The target is a MoaF-like domain-containing protein from Pseudonocardiaceae.

Target sequence: MAAQLVGKTFAADLGPLQVRCTYESATRMTFVVTSGAGMTADGHTETVDVEIVEIRPQVYLVSWQEADGATVVHVEDLAASTLQSIVTLDGRLHRLTGTIKEI

Starting nanobody, numbered sequentially like the target: EVQLVESGGGLVQPGGSLRLSCAASGRTSSLKTAGWYRQAPGKGRELVAGISADGSGTGYADSVKGRFTISRDNAKNTLYLQMNSLRPEDTAVYYCAFAKRDRGYFLEELFDYWGQGTLVTVSS

Co-folded model of the target and the binder:
Amino acid sequence: MAAQLVGKTFAADLGPLQVRCTYESATRMTFVVTSGAGMTADGHTETVDVEIVEIRPQVYLVSWQEADGATVVHVEDLAASTLQSIVTLDGRLHRLTGTIKEI
Amino acid sequence: EVQLVESGGGLVQPGGSLRLSCAASGRTSSLKTAGWYRQAPGKGRELVAGISADGSGTGYADSVKGRFTISRDNAKNTLYLQMNSLRPEDTAVYYCAFAKRDRGYFLEELFDYWGQGTLVTVSS
């Protein structure tokens, strides 16, 4: 179900926040913050356990928890090259939108 | 209880430099992620720079990248902001802040302790 993601690296551009995501398997992803724009440290890297759900061809719901307690949900629409990102931390929901492209 | 006192603000000409300090006292063992914020007259408070608990990770707002440097001395419980090549748009009250937990994010709502602010005026 996640064959279009596994083994690939994507550039996520959420405006000031820019991240590189590598799907190492259907359950593991490593992200590197390439530009944190003050929101996080540049170069911050974390490998997370992901759950990937194919909503429809080329559209994926991806979720994970980060070590600092953040919960992240992405809707990755590879057909439209769009990304919706929701980060929840300390009971507050943060919404970012942007683009996602295989690199 | 934690007390944060900023110092080093003042009047400076464009192109000049200032070094802000934030001295922490009280229960300083709880101080982790830190940052500097600023608020210009009539504007909201914005992030300037953030730094991880051990000092190894830093992040900067695009408007100050390459001109400002955040650092910390954990032995002295002091946070610093070196401000070079100052511009009139850097005029603001600068606030230091600390979080109780080591955070991967420098979001305003994650900071638990805030200083009273120090005024920086950059005037041509």
């Amino acid at each position: 179900m996640a064959a279009q993601l596994v083994g690939k690296t994507f550039a996520a551009d959420l405006g000031p926040l820019q991240v590189r995501c590598t799907y190492e398997s259907a359950t593991r992803m490593t992200f590197v913050v390439t530009s944190g724009a003050g929101m996080t440290a540049d170069g911050h890297t974390e490998t997370v356990d992901v759950e990937i759900v194919e909503i429809r061809p080329q559209v994926y719901l991806v979720s994970w928890q980060e070590a600092d307690g953040a919960t992240v949900v992405h809707v990755e629409d590879l057909a439209a090259s769009t990304l919706q990102s929701i980060v929840t931390l300390d009971g507050r929901l943060h919404r970012l939108t942007g683009t996602i492209k295989e690199i | 209880e934690v007390q944060l006192v900023e110092s080093g603000g003042g009047l400076v000409q464009p192109g000049g430099s200032l070094r802000l300090s934030c001295a922490a006292s009280g229960r300083t063992s709880s101080l982790k992620t830190a940052g500097w914020y600023r608020q210009a007259p009539g504007k909201g408070r914005e992030l300037v720079a953030g730094i991880s608990a051990d000092g190894s990770g830093t992040g900067y707002a695009d408007s100050v990248k390459g001109r400002f440097t955040i650092s910390r001395d954990n032995a002295k419980n002091t946070l610093y902001l070196q401000m070079n090549s100052l511009r009139p748009e850097d005029t603001a009250v600068y606030y230091c802040a600390f979080a109780k937990r080591d955070r991967g994010y420098f979001l305003e709502e994650l900071f638990d302790y805030w200083g009273q602010g120090t005024l920086v005026t950059v005037s041509s």

All structures, and every gain, loss or retention of binding, are computed rather than measured.

The first variant carries Gly104Trp and Phe106Trp in the nanobody's CDR3, and predicted affinity falls. In the starting design, the Gly104 backbone hydrogen-bonds to target Thr40 and Asp68, while Phe106 lies against target loop residues 38–41 and pairs backbones with Met39. The variant cannot be placed reliably, so crowding by either indole is only a possibility.

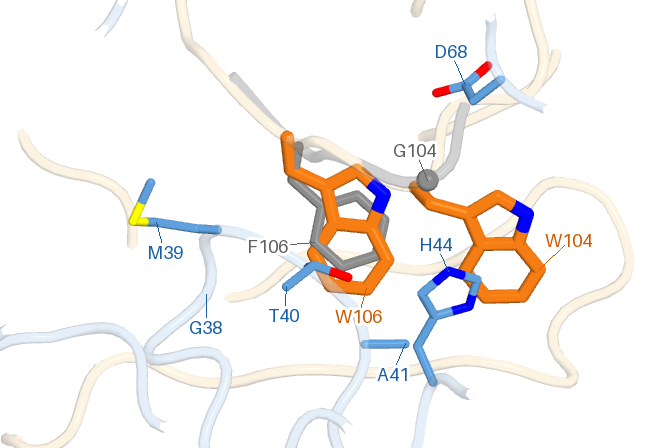
Gly104Trp and Phe106Trp near target Gly38 to Ala41, His44 and Asp68, with old side chains gray, new ones orange and target residues blue. The close-ups each come from a single predicted structure, whose polar contacts are dashed; the description keeps to bonds found in a majority of the models.

With Arg103Thr and Glu109Lys in CDR3, predicted binding is weaker. Arg103 normally forms a salt bridge with target Asp90, and Glu109 rests against target Arg92 and hydrogen-bonds to His94. The new binding mode is uncertain, but removing one favorable charge and reversing another beside an arginine could both be costly.

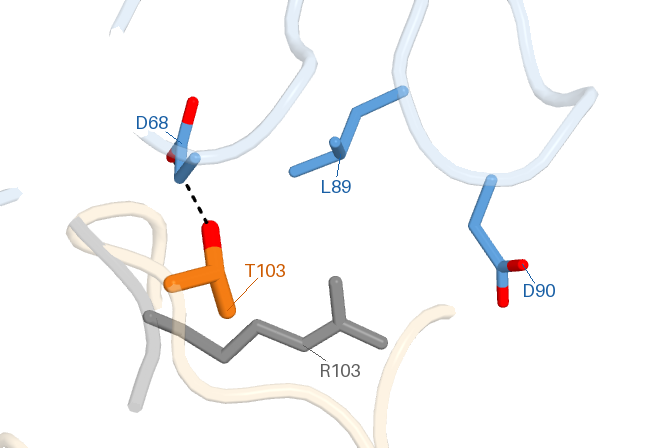
Arg103Thr beside target Asp68, Leu89 and Asp90.

Combining Gly59His in CDR2 with Arg103Gln and Gly104Arg lowers predicted affinity sharply. Gly59 only grazes target Gly38, Thr40 and Ala41, and histidine may not fit there. Glutamine also lacks the charge for the bridge to target Asp90. No dependable complex emerges, and the effects cannot be separated.

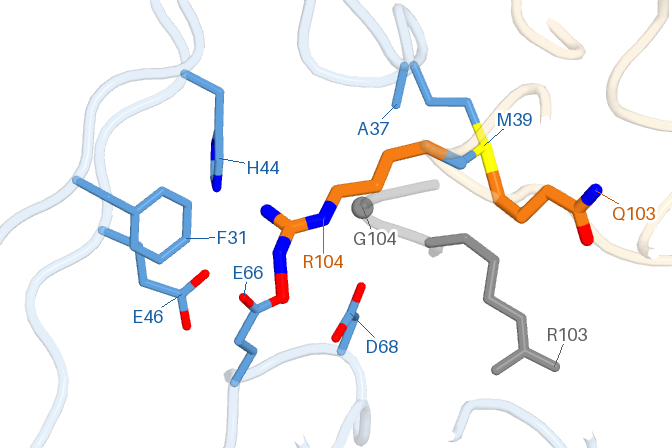
Gly104Arg and Arg103Gln with target residues including Met39, His44, Glu46, Glu66 and Asp68.

Phe106Tyr, Glu109Pro and Leu110Thr together make predicted binding much weaker. The original side chains touch target residues 38–41, Arg92 and His94, and Leu89 and Asp90, respectively. The variant's placement is unresolved. Proline may distort CDR3, while threonine offers less nonpolar surface than leucine.

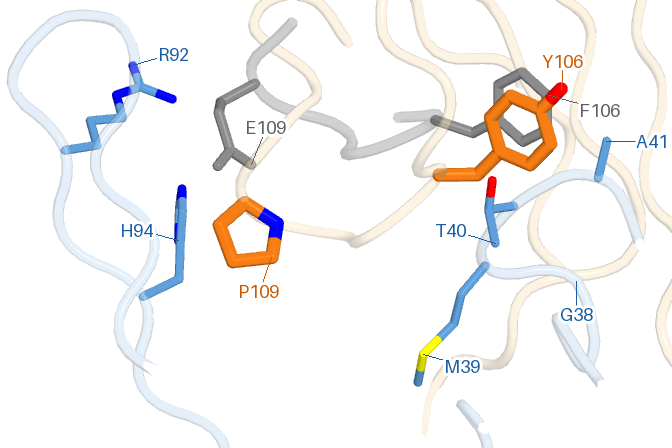
Phe106Tyr and Glu109Pro near target Gly38 to Ala41, Arg92 and His94.

Tyr105Trp, also in CDR3, raises predicted affinity. Tyrosine hydrogen-bonds to target Glu66 and contacts Asp68, Val87 and Leu89. Tryptophan keeps the Glu66 bond and the Leu89 contact while reaching target Leu17 and Met39, suggesting that its larger ring better fills this hydrophobic patch. Binder Leu107 also gains contact with target Met39, and Arg103 bonds to the target Asp68 backbone. This variant becomes the working design.

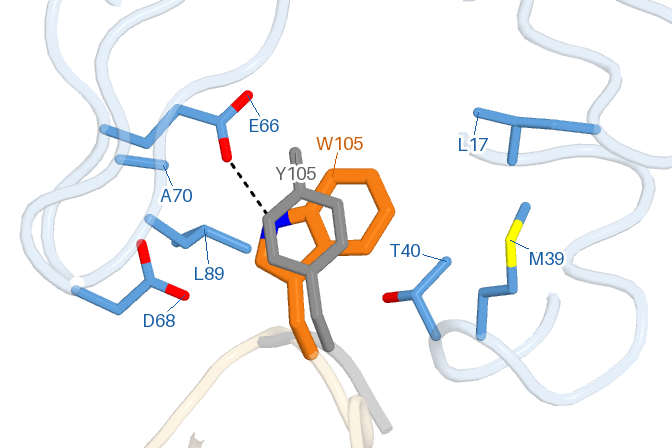
Tyr105Trp among target residues including Leu17, Met39, Glu66 and Leu89.

Predicted affinity falls with Leu110Trp. Leucine sits against target Leu89 and Asp90, whereas tryptophan spreads over Val87, Thr88, Leu89 and Arg92 and bonds to the Leu89 backbone. However, binder Trp105 loses its contact with target Leu89, which Arg103 now touches. The added ring may win its contacts at the expense of more useful packing.

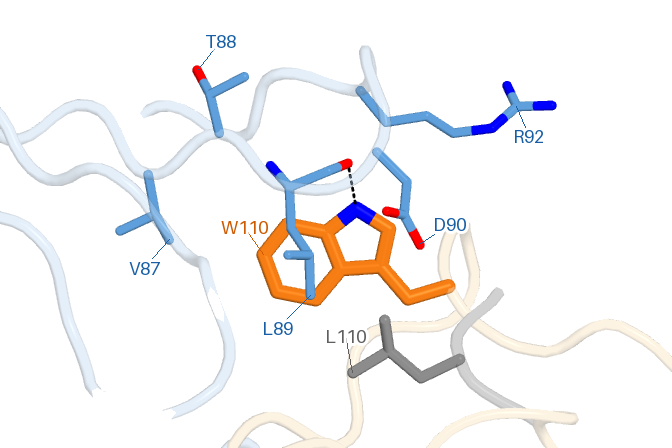
Leu110Trp beside target Val87 to Asp90 and Arg92.

The pair Gly104His and Leu107Trp makes predicted binding much stronger. His104 gives up glycine's bond to target Asp68 but keeps the backbone bond to Thr40, adds side-chain hydrogen bonds to Thr40 and Glu66, pairs backbones with Ala41 and packs against His44. A compact polar ring appears to suit this site. Trp107 retains target His94 and exchanges Met39 for Val87. Both substitutions enter the working design, their separate contributions unresolved.

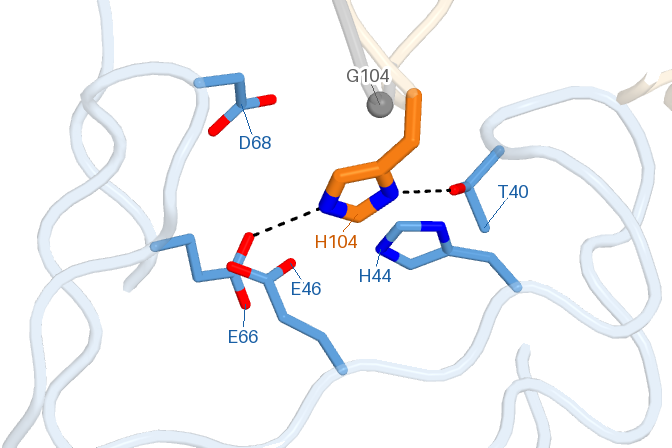
Gly104His with target Thr40, His44, Glu46, Glu66 and Asp68.

Leu110Ile causes a large drop in predicted affinity. Isoleucine fails to keep leucine's hold on target Leu89 and Asp90, and the nanobody shifts. His104 loses hydrogen bonds to target Thr40 and Ala41, and Trp105 leaves target Met39. Because the two side chains are isomers, shape is the likely cause, with isoleucine branching closer to the backbone.

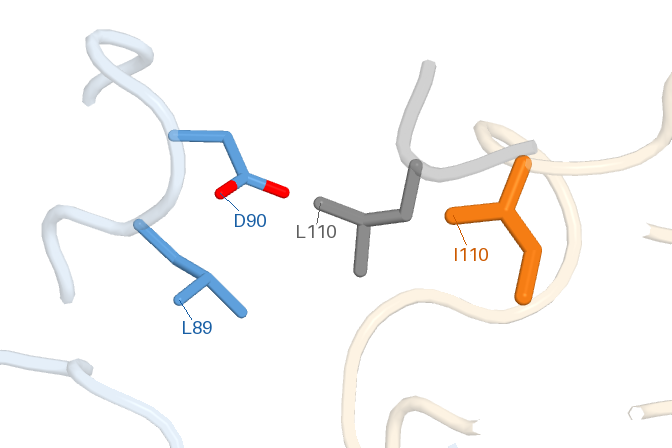
Leu110Ile next to target Leu89 and Asp90.

Reverting position 104 alone, His104Gly, weakens predicted binding. Glycine again bonds through its backbone to target Thr40 and Asp68, but the links to Glu66, Ala41 and His44 disappear. This isolates a benefit from histidine, which stays in the working design.

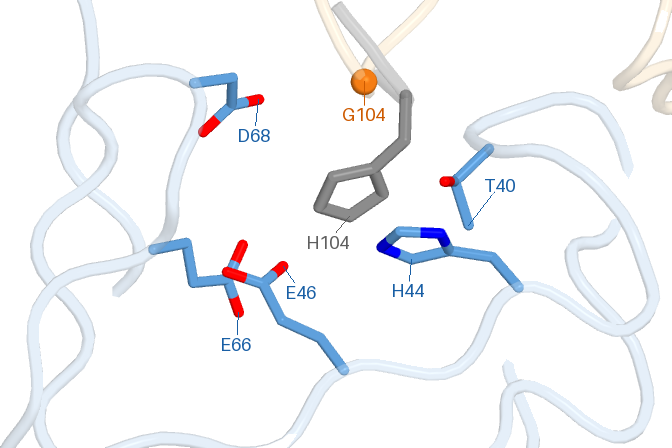
His104Gly with target Thr40, His44, Glu46, Glu66 and Asp68.

When Thr58Ile in CDR2 accompanies Phe106Glu and Leu110Tyr, predicted affinity falls steeply. Thr58 pairs backbones with target Asp42, an interaction isoleucine could in principle retain. Glutamate replaces the ring covering target Met39 to Ala41 with a charge, and tyrosine adds bulk beside target Leu89. Either might be disruptive, but no trustworthy pose is available to show it.

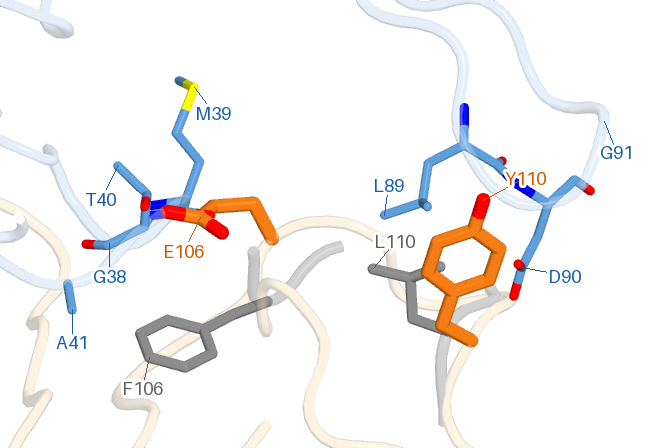
Phe106Glu and Leu110Tyr, laid onto the working design's pose, near target Gly38 to Ala41 and Leu89 to Gly91.

Predicted binding is far weaker with Gly59Tyr, Phe106Asn and Leu110Phe. Large rings replace the glycine skimming the target loop around Thr40 and the leucine against target Leu89, while asparagine removes aromatic packing on target Met39. The geometry is again uncertain, and no single substitution can be blamed.

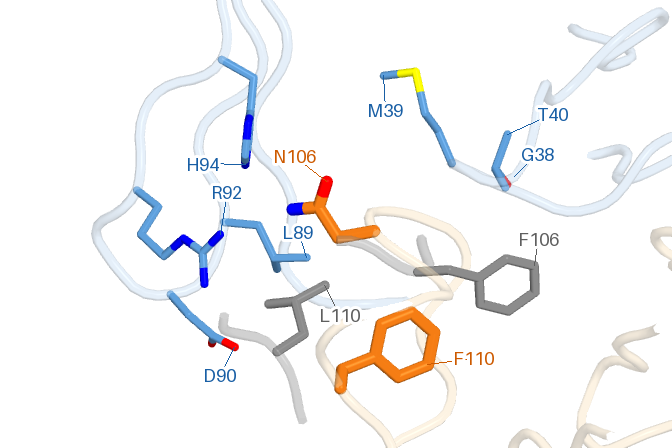
Phe106Asn and Leu110Phe near target Gly38 to Thr40, Leu89, Asp90, Arg92 and His94.

With Thr58Asp, Gly59Ser and Trp107Leu, predicted affinity rises. Asp58 preserves the backbone pairing with target Asp42. Where glycine made only glancing contact, Ser59 nestles against target Gly36 and Asp42 and hydrogen-bonds to the backbone of Gly38 and Thr40. Leu107 returns from target Val87 to Met39, keeping His94, while framework Lys65 loses its salt bridge to target Asp42. The serine bonds are a plausible source of the gain, though their effect is not isolated. All three substitutions are carried forward.

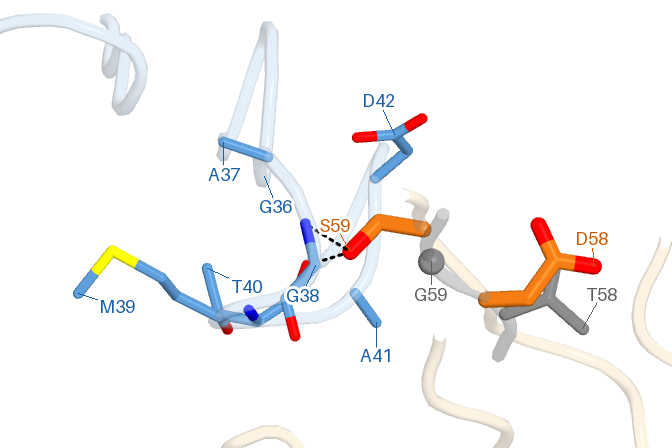
Gly59Ser and Thr58Asp along target Gly36 to Asp42.

Ser59His sharply reduces predicted affinity. It removes the small hydroxyl side chain that bonds to target Gly38 and Thr40, and the nanobody no longer settles into a credible position. The space against this loop is probably too tight for a ring.

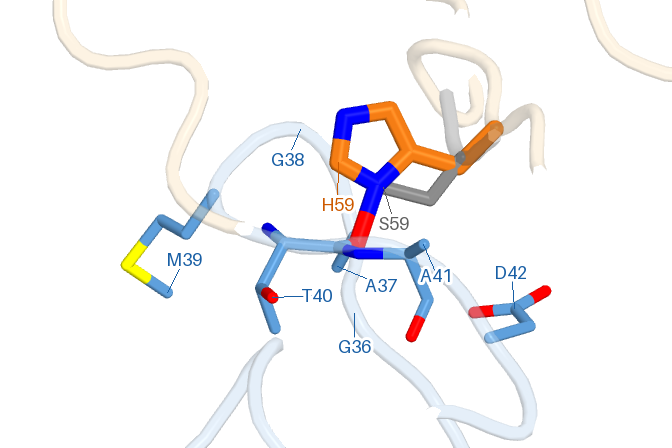
Ser59His beside target Gly36 to Asp42.

Gly50Ser and Ser59Ile, both in CDR2, give much weaker predicted binding. Gly50 only brushes target Gly38, and isoleucine is bulkier than Ser59 and cannot reproduce its side-chain hydrogen bonding. Crowding at either position is conceivable, but the modelled arrangement is too uncertain to tell.

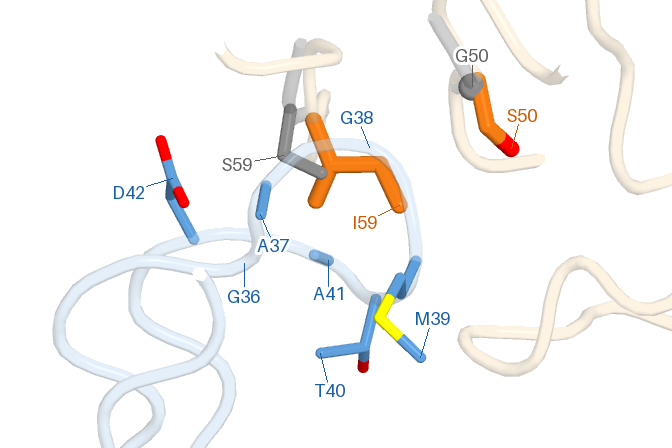
Ser59Ile and Gly50Ser, laid onto the working design's pose, near target Gly36 to Asp42.

Asp58Glu leaves predicted affinity essentially unchanged. Both residues pair with target Asp42 through the backbone, which may explain why side-chain length matters little. Neighboring Ser59 trades packing on target Asp42 for contacts with Ala37, Gly38 and Ala41. The working design keeps Asp58.

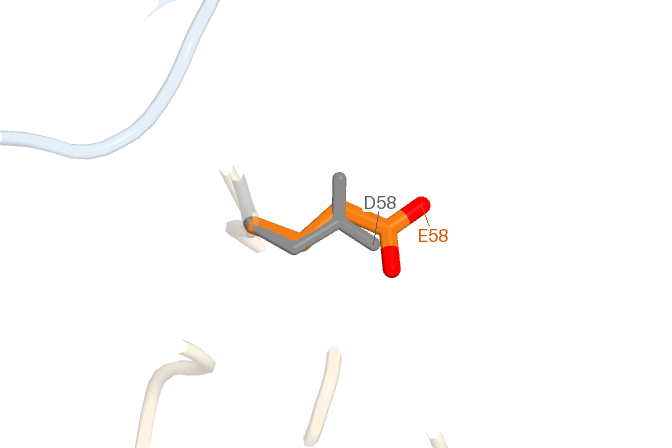
Asp58Glu, with no target residue close enough to be drawn.

Predicted affinity drops markedly with Trp105Ile. In the working design, tryptophan spans target Leu17, Met39, Thr40, Val87 and Leu89 and hydrogen-bonds to Glu66. No reliable structure results for isoleucine, which is hydrophobic but presumably too small for this patch and has no side-chain hydrogen-bond donor.

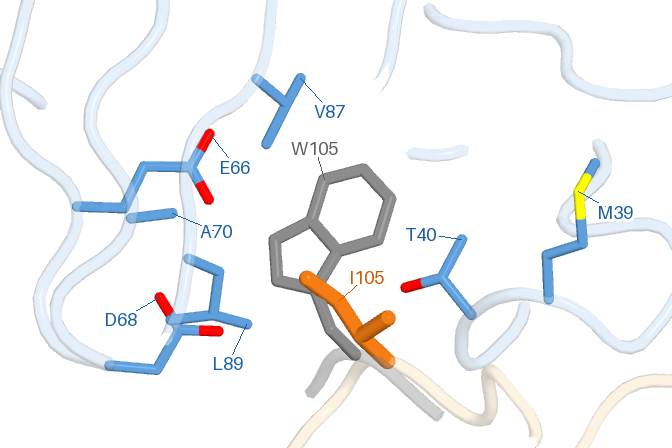
Trp105Ile among target residues including Met39, Thr40, Glu66, Val87 and Leu89.

The best design overall carries Thr58Asp, Gly59Ser, Gly104His and Tyr105Trp, with Leu107 restored. Its interface is modelled with confidence, and its predicted binding is much stronger than that of the starting nanobody.

Final sequence: EVQLVESGGGLVQPGGSLRLSCAASGRTSSLKTAGWYRQAPGKGRELVAGISADGSGDSYADSVKGRFTISRDNAKNTLYLQMNSLRPEDTAVYYCAFAKRDRHWFLEELFDYWGQGTLVTVSS

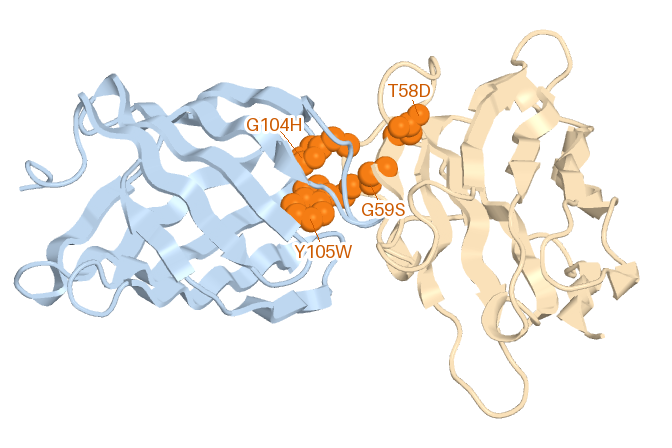
The whole final complex, with the target pale blue, the binder pale orange and side chains that differ from the start shown as orange spheres.

The predictions favor a binder whose CDR3 covers the target's hydrophobic patch while CDR2 and CDR3 hydrogen-bond to the backbone of target residues 38–42. Binder position 105 does best with tryptophan, a broad ring that reaches target Leu17, Met39 and Leu89 and donates a hydrogen bond to Glu66. Position 104 favors histidine, linking target Thr40, His44 and Glu66. Position 110 favors leucine against target Leu89 and Asp90, and position 59 appears to suit a small polar residue such as serine. Position 58 works through its backbone and accepts aspartate or glutamate.

Phe106 on the target loop, Arg103 near target Asp90 and Glu109 near target Arg92 are worth retaining, although they were only replaced in combinations. Leucine suffices at 107. The predictions argue against bulky residues at 59, an aliphatic replacement such as isoleucine at 105, and either a larger or a beta-branched side chain at 110.